Minibinder variants against an IS66 Orf2-like protein

An exposed β-strand offers backbone hydrogen bonds that many sequences could in principle satisfy. The chemical problem was to hold a partner strand against it while accommodating the mixture of charged and nonpolar side chains nearby. The target was the IS66 Orf2-like protein from Succinivibrio, and the binder was a 74-residue minibinder. All structures and binding outcomes here were computed, and none was measured experimentally.

Target sequence: MKIDFSQGRITLVIVPFDLRFGYYRLAQISAELLHIDINKGQDYVVFISKKRSIAKIIYSDSKGNLLITRKLHQNKFQLLLARANGPAAEPLTVKELESYLDGEPLEIKRTSVLKG

Starting design: QSEEDEEEIAYNDKDGGVFTLRKKNGKLYVKYKDKEKVVEASDKDAAEKVIRELVPDDPEDAEFFIKIAKSLFQ

Here is the predicted structure of the unmutated complex.
Amino acid sequence: MKIDFSQGRITLVIVPFDLRFGYYRLAQISAELLHIDINKGQDYVVFISKKRSIAKIIYSDSKGNLLITRKLHQNKFQLLLARANGPAAEPLTVKELESYLDGEPLEIKRTSVLKG
Amino acid sequence: QSEEDEEEIAYNDKDGGVFTLRKKNGKLYVKYKDKEKVVEASDKDAAEKVIRELVPDDPEDAEFFIKIAKSLFQ
């Protein structure tokens, strides 16, 4: 999937969700859990299903809202493990998101960020 | 075998327009508002034509949706 994700920040929600949810409910979760106002057009928020076979991405621009759904056939989306008291979400680069959507594992980024 | 492989992109404009592209089993389902057309996902010319027919009032939106549809043909 080669969609241009460079229009905003990319946030992966670490806790899996019931992805029968559509755009509206996922946007509400983004506001409540992450304090992200999706309507500002600055954020992509990525959710994964409990079985880790489906990812949904929400984004809003000035004209409307976008819901992208990706289902992996044989792979599963990696489940990141948070530290106790760690954040509920992890920022990703565009390259990291593209690899993640293909079912590839992410390197753990928290150690390198914490050194900053 | 990719029998259950599905991709869906839904775009809802803030004035109530709804555009959906769904790729399933070699077919592309193109929906705009209350109209839907189905084309073969391998037929890029048919998909582009259908999107331009369904989204006549905003050429920028049509080009955006055509770009997305081309990404789903792979």
């Amino acid at each position: 999937m080669k969609i241009d994700f460079s229009q905003g920040r990319i946030t992966l929600v670490i806790v899996p969700f019931d992805l029968r949810f559509g755009y509206y409910r996922l946007a509400q979760i983004s506001a409540e859990l992450l304090h992200i106002d999706i309507n500002k057009g600055q954020d992509y928020v990525v959710f994964i299903s409990k079985k880790r076979s489906i990812a949904k991405i929400i984004y809003s621009d000035s004209k409307g809202n976008l819901l992208i759904t990706r289902k992996l056939h044989q792979n599963k989306f990696q489940l990141l493990l948070a530290r106790a008291n760690g954040p509920a979400a992890e920022p990703l680069t565009v390259k990291e998101l593209e690899s993640y959507l293909d079912g590839e594992p992410l390197e753990i980024k928290r150690t390198s960020v914490l050194k900053g | 075998q990719s029998e259950e492989d599905e991709e869906e992109i839904a775009y809802n404009d803030k004035d109530g327009g709804v555009f959906t592209l769904r790729k399933k089993n070699g077919k592309l389902y193109v929906k705009y508002k209350d109209k839907e057309k189905v084309v073969e996902a391998s037929d890029k010319d048919a998909a582009e034509k259908v999107i331009r027919e369904l989204v006549p009032d905003d050429p920028e939106d049509a080009e955006f949706f055509i770009k997305i549809a081309k990404s789903l043909f792979q």

In the starting model, the binder's first strand paired through the backbones of E6, E8, A10 and N12 with target K71, T69, L67 and N65, respectively. Every replacement below was made in the binder, and each variant was built on and compared with the working design, the best sequence up to that point.

1. Predicted binding by the S2T/D5Q variant fell far behind that of the starting design. In the N-terminal loop, S2 had only grazed target H73, and D5 target K71. The variant could not be placed reliably, and such light contacts did not explain the loss.

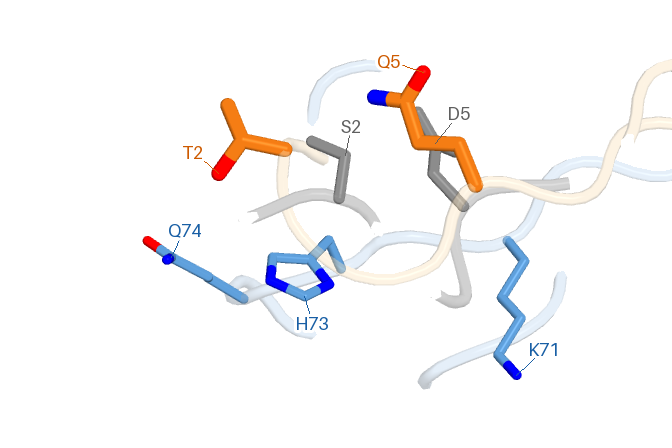
S2T and D5Q overlaid on the earlier pose near target K71, H73 and Q74, with old side chains gray, new ones orange and target residues blue. In every panel, a dashed line is a polar contact in that particular model; only those that persist from model to model count as bonds in the text.

2. Against the working design, N12L with D58E likely lost on binding by a wide margin. N12 had paired with the backbone of target N65, whereas loop residue D58 had no lasting contact. No dependable complex emerged. Leucine may have suited this polar end of the strand poorly, though its effect was not isolated.

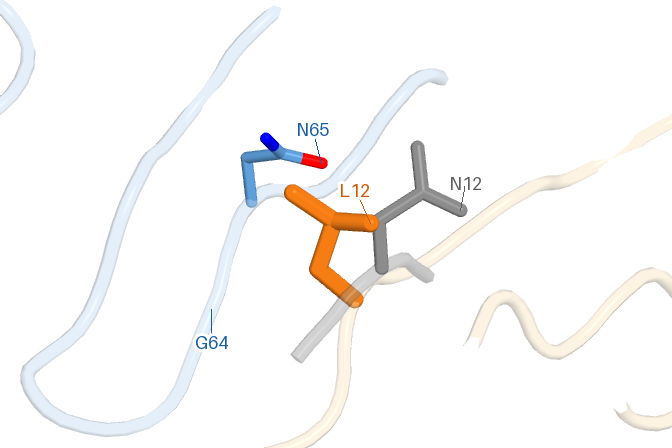
N12L overlaid on the earlier pose beside target G64 and N65.

3. When E4Q and N12V were introduced, predicted binding declined. Loop residue E4 had made no regular contact, and the variant's placement was uncertain. Valine generally favors strands, so this second loss suggested that position 12 needed more than strand propensity opposite target N65.

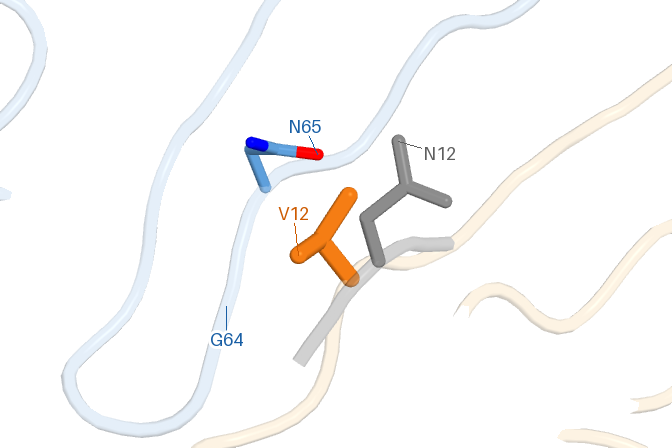
N12V superimposed on the earlier pose near target G64 and N65.

4. The binder with E8L and K14F was a much weaker predicted hit than the working design. E8 had paired with target T69, while K14, in the loop after the strand, had bonded to the backbone of target K63 and rested against it. Both charges gave way to hydrophobic groups, and no convincing binding mode remained.

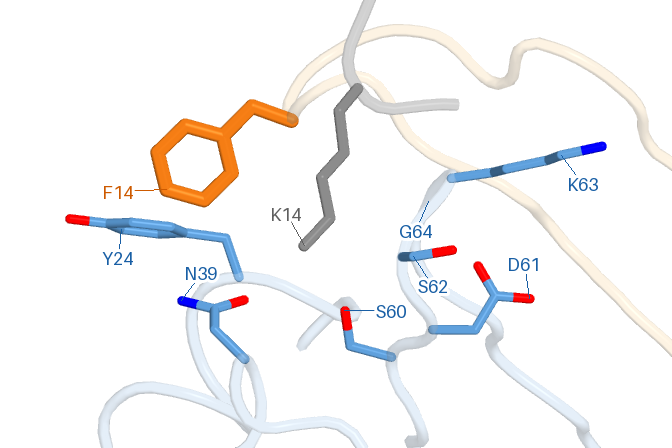
K14F overlaid on the earlier pose near target Y24, N39 and S60 through G64.

5. Modelled binding by the E6W/D61W variant trailed far behind that of the working design. E6 had paired with target K71, and binder D61, in the second helix, had formed a salt bridge with target K63. Tryptophan cannot make that bridge, and either lost charge or added bulk could have unsettled the complex.

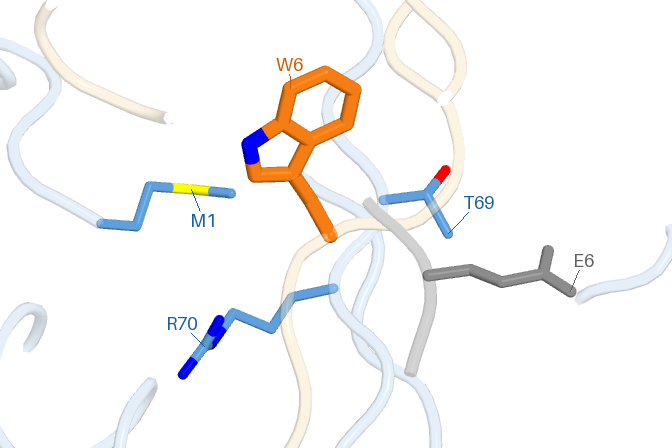
E6W laid onto the earlier pose beside target M1, T69 and R70.

6. D13N with K14L likely lost heavily to the working design on binding. D13, at the strand's end, had only brushed target K63 and G64. Removing two adjacent charges may have disturbed the turn that met target K63, but the new model was too uncertain to show this.

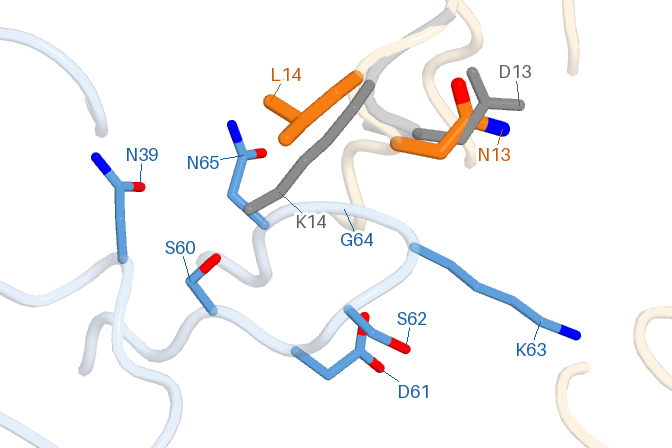
D13N and K14L overlaid on the earlier pose near target S60 through N65.

7. When A10V and F64K were introduced, predicted binding improved greatly. V10 kept the backbone pairing with target L67. In the second helix, F64 had lacked a stable contact and K64 just reached target K63, against which binder Y11 no longer packed. These small shifts did not explain the gain. Valine may have stiffened the strand, or lysine may have suited the polar surroundings. Both replacements were carried forward.

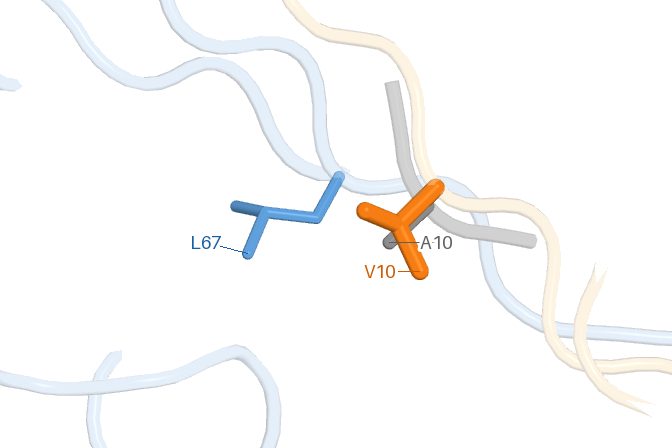
A10V beside target L67.

8. The binder with K14G and L72I was predicted to be a far weaker hit than the working design. Binder L72, in the second helix, had rested on target I3. No trustworthy placement was obtained. Glycine could have loosened the loop at target K63, and isoleucine's branching could have altered the helix's fit.

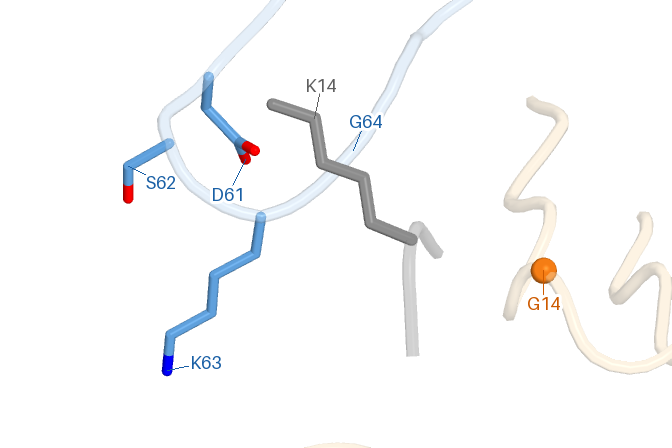
K14G superimposed on the earlier pose near target D61 through G64.

9. Computed binding by the E6R/E7L/K14F variant fell well short of the working design's. E6 had lain against target K71, and E7 had touched target M1 and formed a salt bridge with target R70. Arginine at position 6 might have been repelled by this basic stretch, but with three replacements and no settled pose, the cause stayed open.

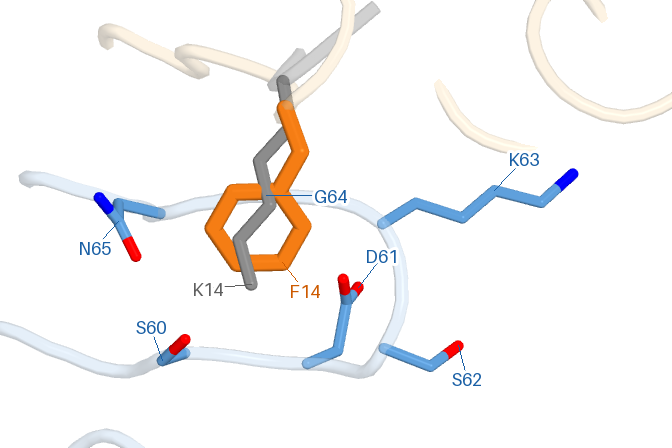
K14F with target S60 through N65.

10. Against the working design, D5Y with Y11L likely lost badly on binding. By then, D5 had a salt bridge to target R70 and a hydrogen bond to the backbone of target H73. Y11 had hydrogen-bonded to target D61 and G64 while covering target N65 and L66. The variant had no well-defined pose, plausibly because it lacked both the carboxylate at position 5 and the phenol at position 11.

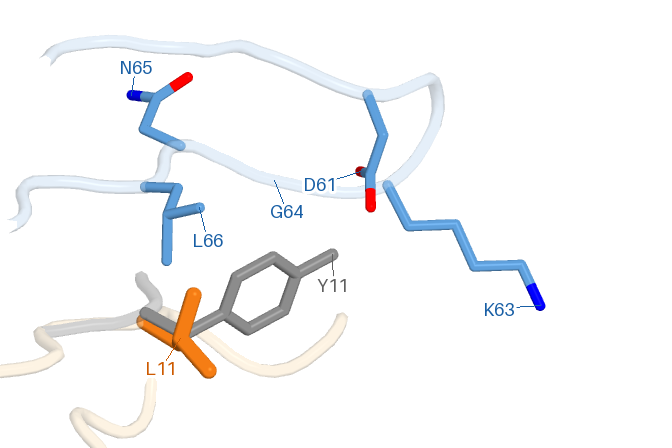
Y11L overlaid on the earlier pose among target D61 and K63 through L66.

11. With E4S, E36D and V55L introduced, predicted binding improved. S4 settled against target H73, which E4 had only skimmed, and binder K67 gained a salt bridge with target D4. Binder positions 36, in the fourth strand, and 55, in a loop, had no persistent target contact before or after. The smaller serine may have allowed a closer approach, though it was not tested alone. All three replacements entered the working design.

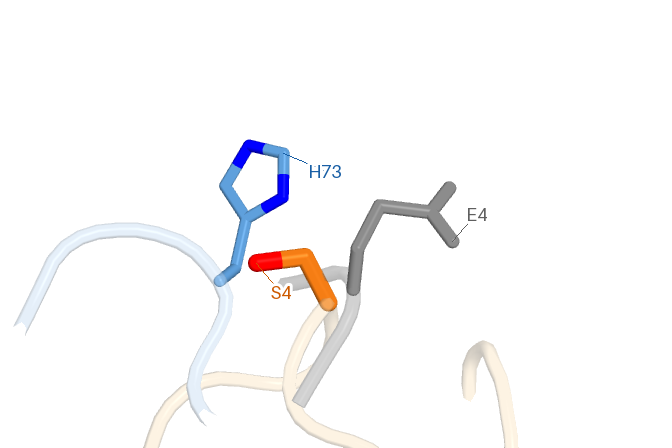
E4S beside target H73.

12. The V10F/D61W binder was a much weaker predicted hit than the working design. V10 had paired with target L67, and binder D61 had bridged to target K63. The model gave no clear placement, as in the earlier variant containing D61W. The missing acid was a plausible cause, as was the larger side chain on the strand.

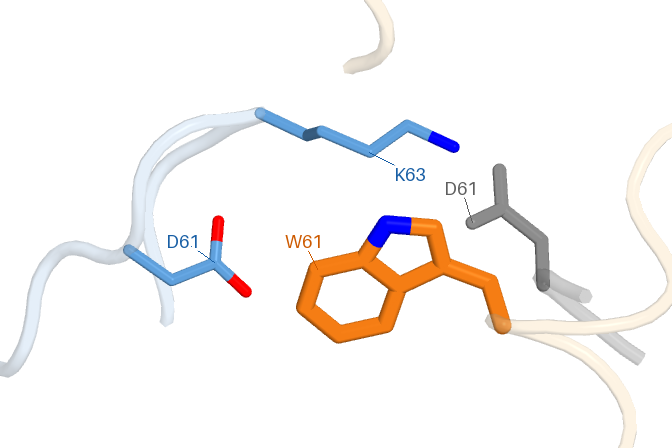
Binder D61W overlaid on the earlier pose near target D61 and K63.

13. Predicted binding by the Q1N/D5M/K64L variant lagged far behind that of the working design. M5 still touched target R70 but lost aspartate's salt bridge to it, along with the contacts to target L72 and H73. L64 lost the salt bridge that K64 had by then formed with target D61. Binder E6 and I9 also lost packing against target K71 and I3, respectively, while position 1 remained unengaged. Nonpolar groups appeared to be poor substitutes for these charge pairs.

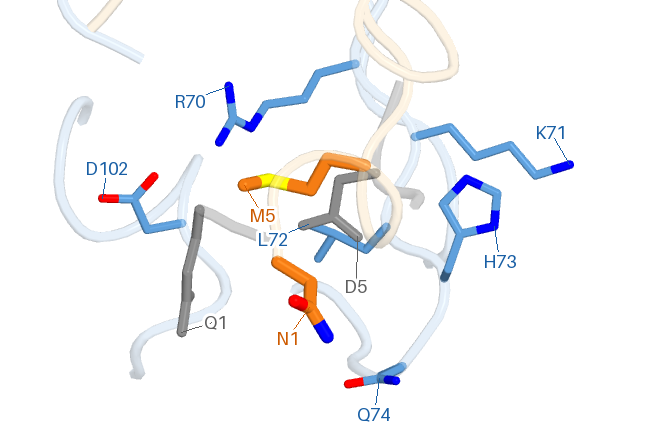
D5M and Q1N with target R70 through Q74 and D102.

14. Against the working design, E7L with F73L likely won on binding. L7 gave up the salt bridge with target R70 but still packed against target M1 and R70, and also reached target I3. Binder position 73, in the second helix, stayed out of steady contact. Binder S4 and E6 gained hydrogen bonds to target H73, and binder S71 gained one to target K2, although D5 and S71 lost some packing. Leucine plausibly suited this nonpolar patch, suggesting that variant 9 had suffered from its other replacements. Both changes were kept.

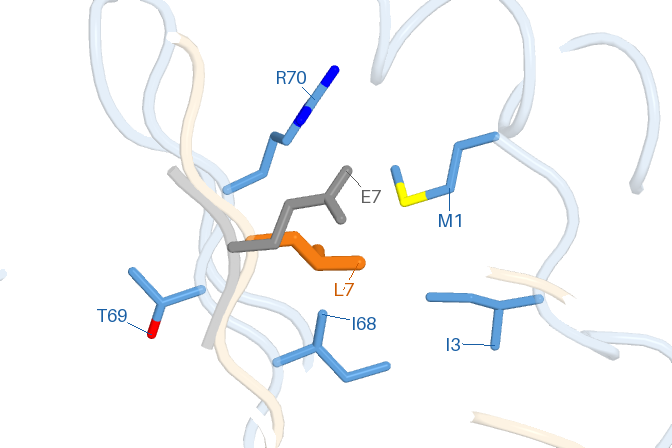
E7L among target M1, I3, I68, T69 and R70.

15. When E8R, K14F and E60K were introduced, predicted binding dropped sharply. Binder E60, in the second helix, had formed a salt bridge with target K63, and K14 had bonded to the backbones of target S62 and K63. Lysine at position 60 could have turned attraction into repulsion, though the new contacts could not be read reliably.

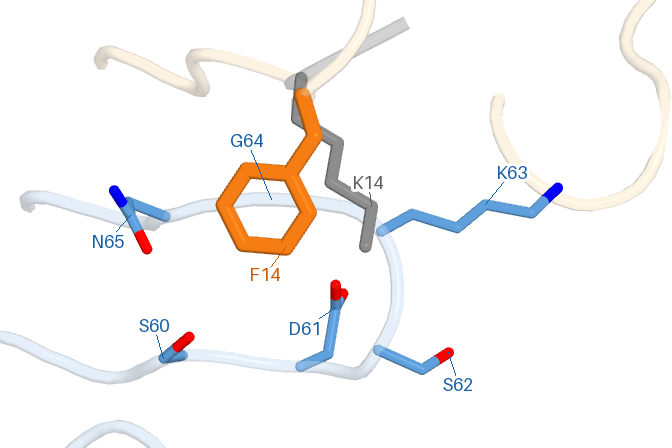
K14F near target S60 through N65.

16. The binder with E8R, N12I and K14L was computed to be a far weaker hit than the working design. The original residues had made backbone bonds to target T69, N65 and K63, respectively. Such bonds need no particular side chain, yet the pose became uncertain, suggesting that these side chains mattered through local shape or charge.

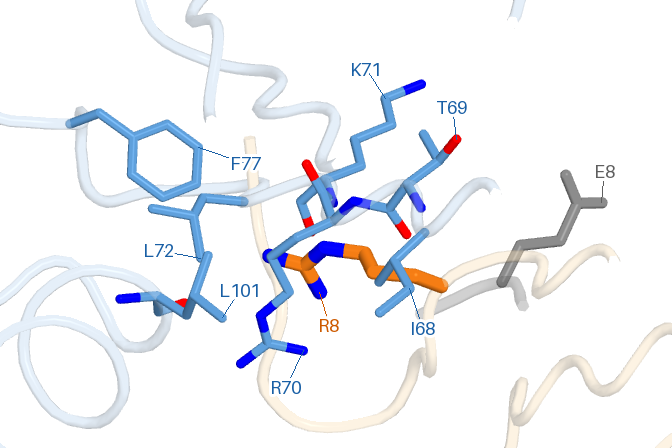
E8R laid onto the earlier pose near target I68 through L72, F77 and L101.

17. Modelled binding by the L7Q/E8M/I9W variant was far below that of the working design. L7 had covered target M1 and I3, E8 had paired with target T69, and I9 had leaned on target I68. No credible arrangement resulted. Glutamine may have been too polar for this patch, or tryptophan too large.

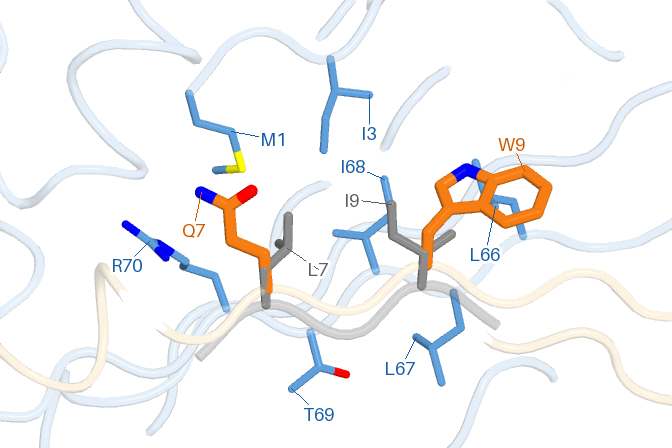
L7Q and I9W overlaid on the earlier pose near target M1, I3 and L66 through R70.

18. Against the working design, S4T with Y11V likely lost on binding by a large margin. T4 preserved serine's contacts with target H73. V11, however, lost tyrosine's hydrogen bonds and scarcely reached target N65 and L66. Binder L7 and L72 also came away from target I3, and E6 lost its bond to target H73. Together with variant 10, this suggested that a smaller aliphatic group could not stand in for tyrosine.

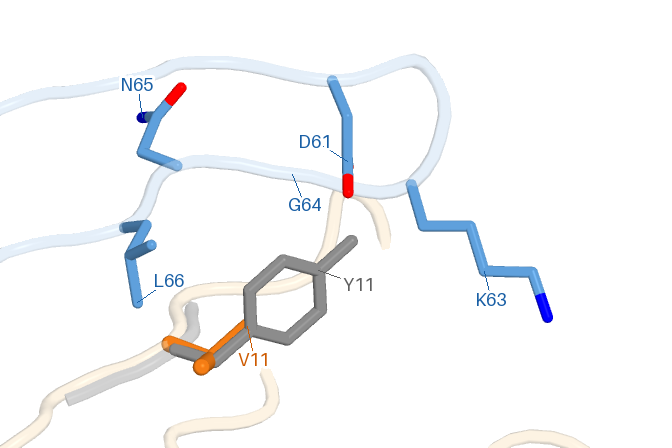
Y11V among target D61 and K63 through L66.

19. When E8V and K14D were introduced, predicted binding declined. Both positions kept their backbone pairing, but D14 lacked lysine's hydrogen bond to target S62. Binder D61 lost its salt bridge with target K63, and binder S4 and E6 lost their bonds to target H73. The charge reversal may have upset the network around target K63, although E8V could also have contributed.

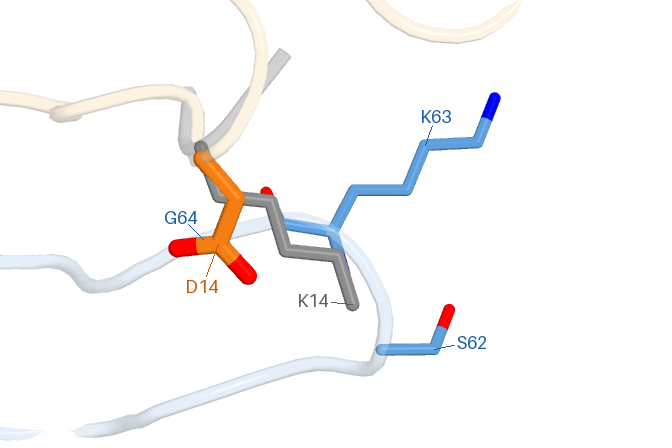
K14D beside target S62, K63 and G64.

The best design overall was variant 14, which carried E4S, E7L, A10V, E36D, V55L, F64K and F73L. It was predicted to bind far better than the start, and its interface was modelled with confidence.

Final design: QSESDELEIVYNDKDGGVFTLRKKNGKLYVKYKDKDKVVEASDKDAAEKVIRELLPDDPEDAEKFIKIAKSLLQ

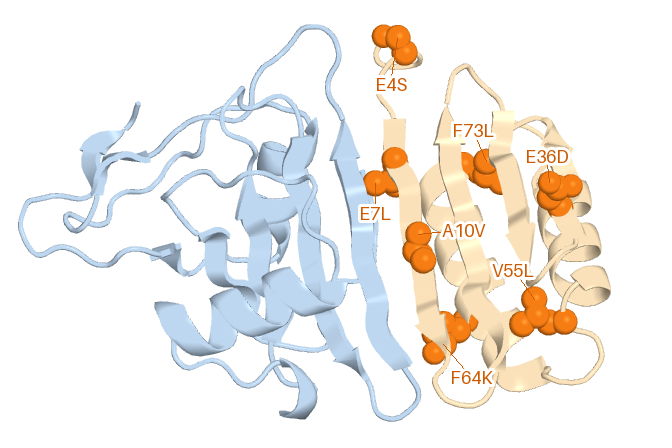
The final complex, with the target pale blue, the binder pale orange and side chains that differ from the start as orange spheres.

The predictions favored a binder strand paired through positions 6, 8, 10 and 12 with target K71, T69, L67 and N65. Along it, they favored leucine at 7 against target M1 and I3, isoleucine at 9 against target I68, and valine at 10. Tyrosine at 11 supplied both packing and hydrogen bonds around target D61 and G64, while binder L72 added nonpolar contact from the helix.

At the strand's ends, the preferred chemistry was polar. A small residue at 4 met target H73, aspartate at 5 met target R70, and asparagine at 12 and lysine at 14 sat by the target's S62 to N65 turn. From the helix, acids at 60 and 61 matched target K63, and lysine at 64 matched target D61. Because replacements always came in groups, these individual preferences remained inferences. The predictions disfavored variants that removed the charge pairs at these ends, shrank Y11, made position 12 hydrophobic, replaced K14, or put bulky aromatics at binder positions 6, 9, 10 or 61.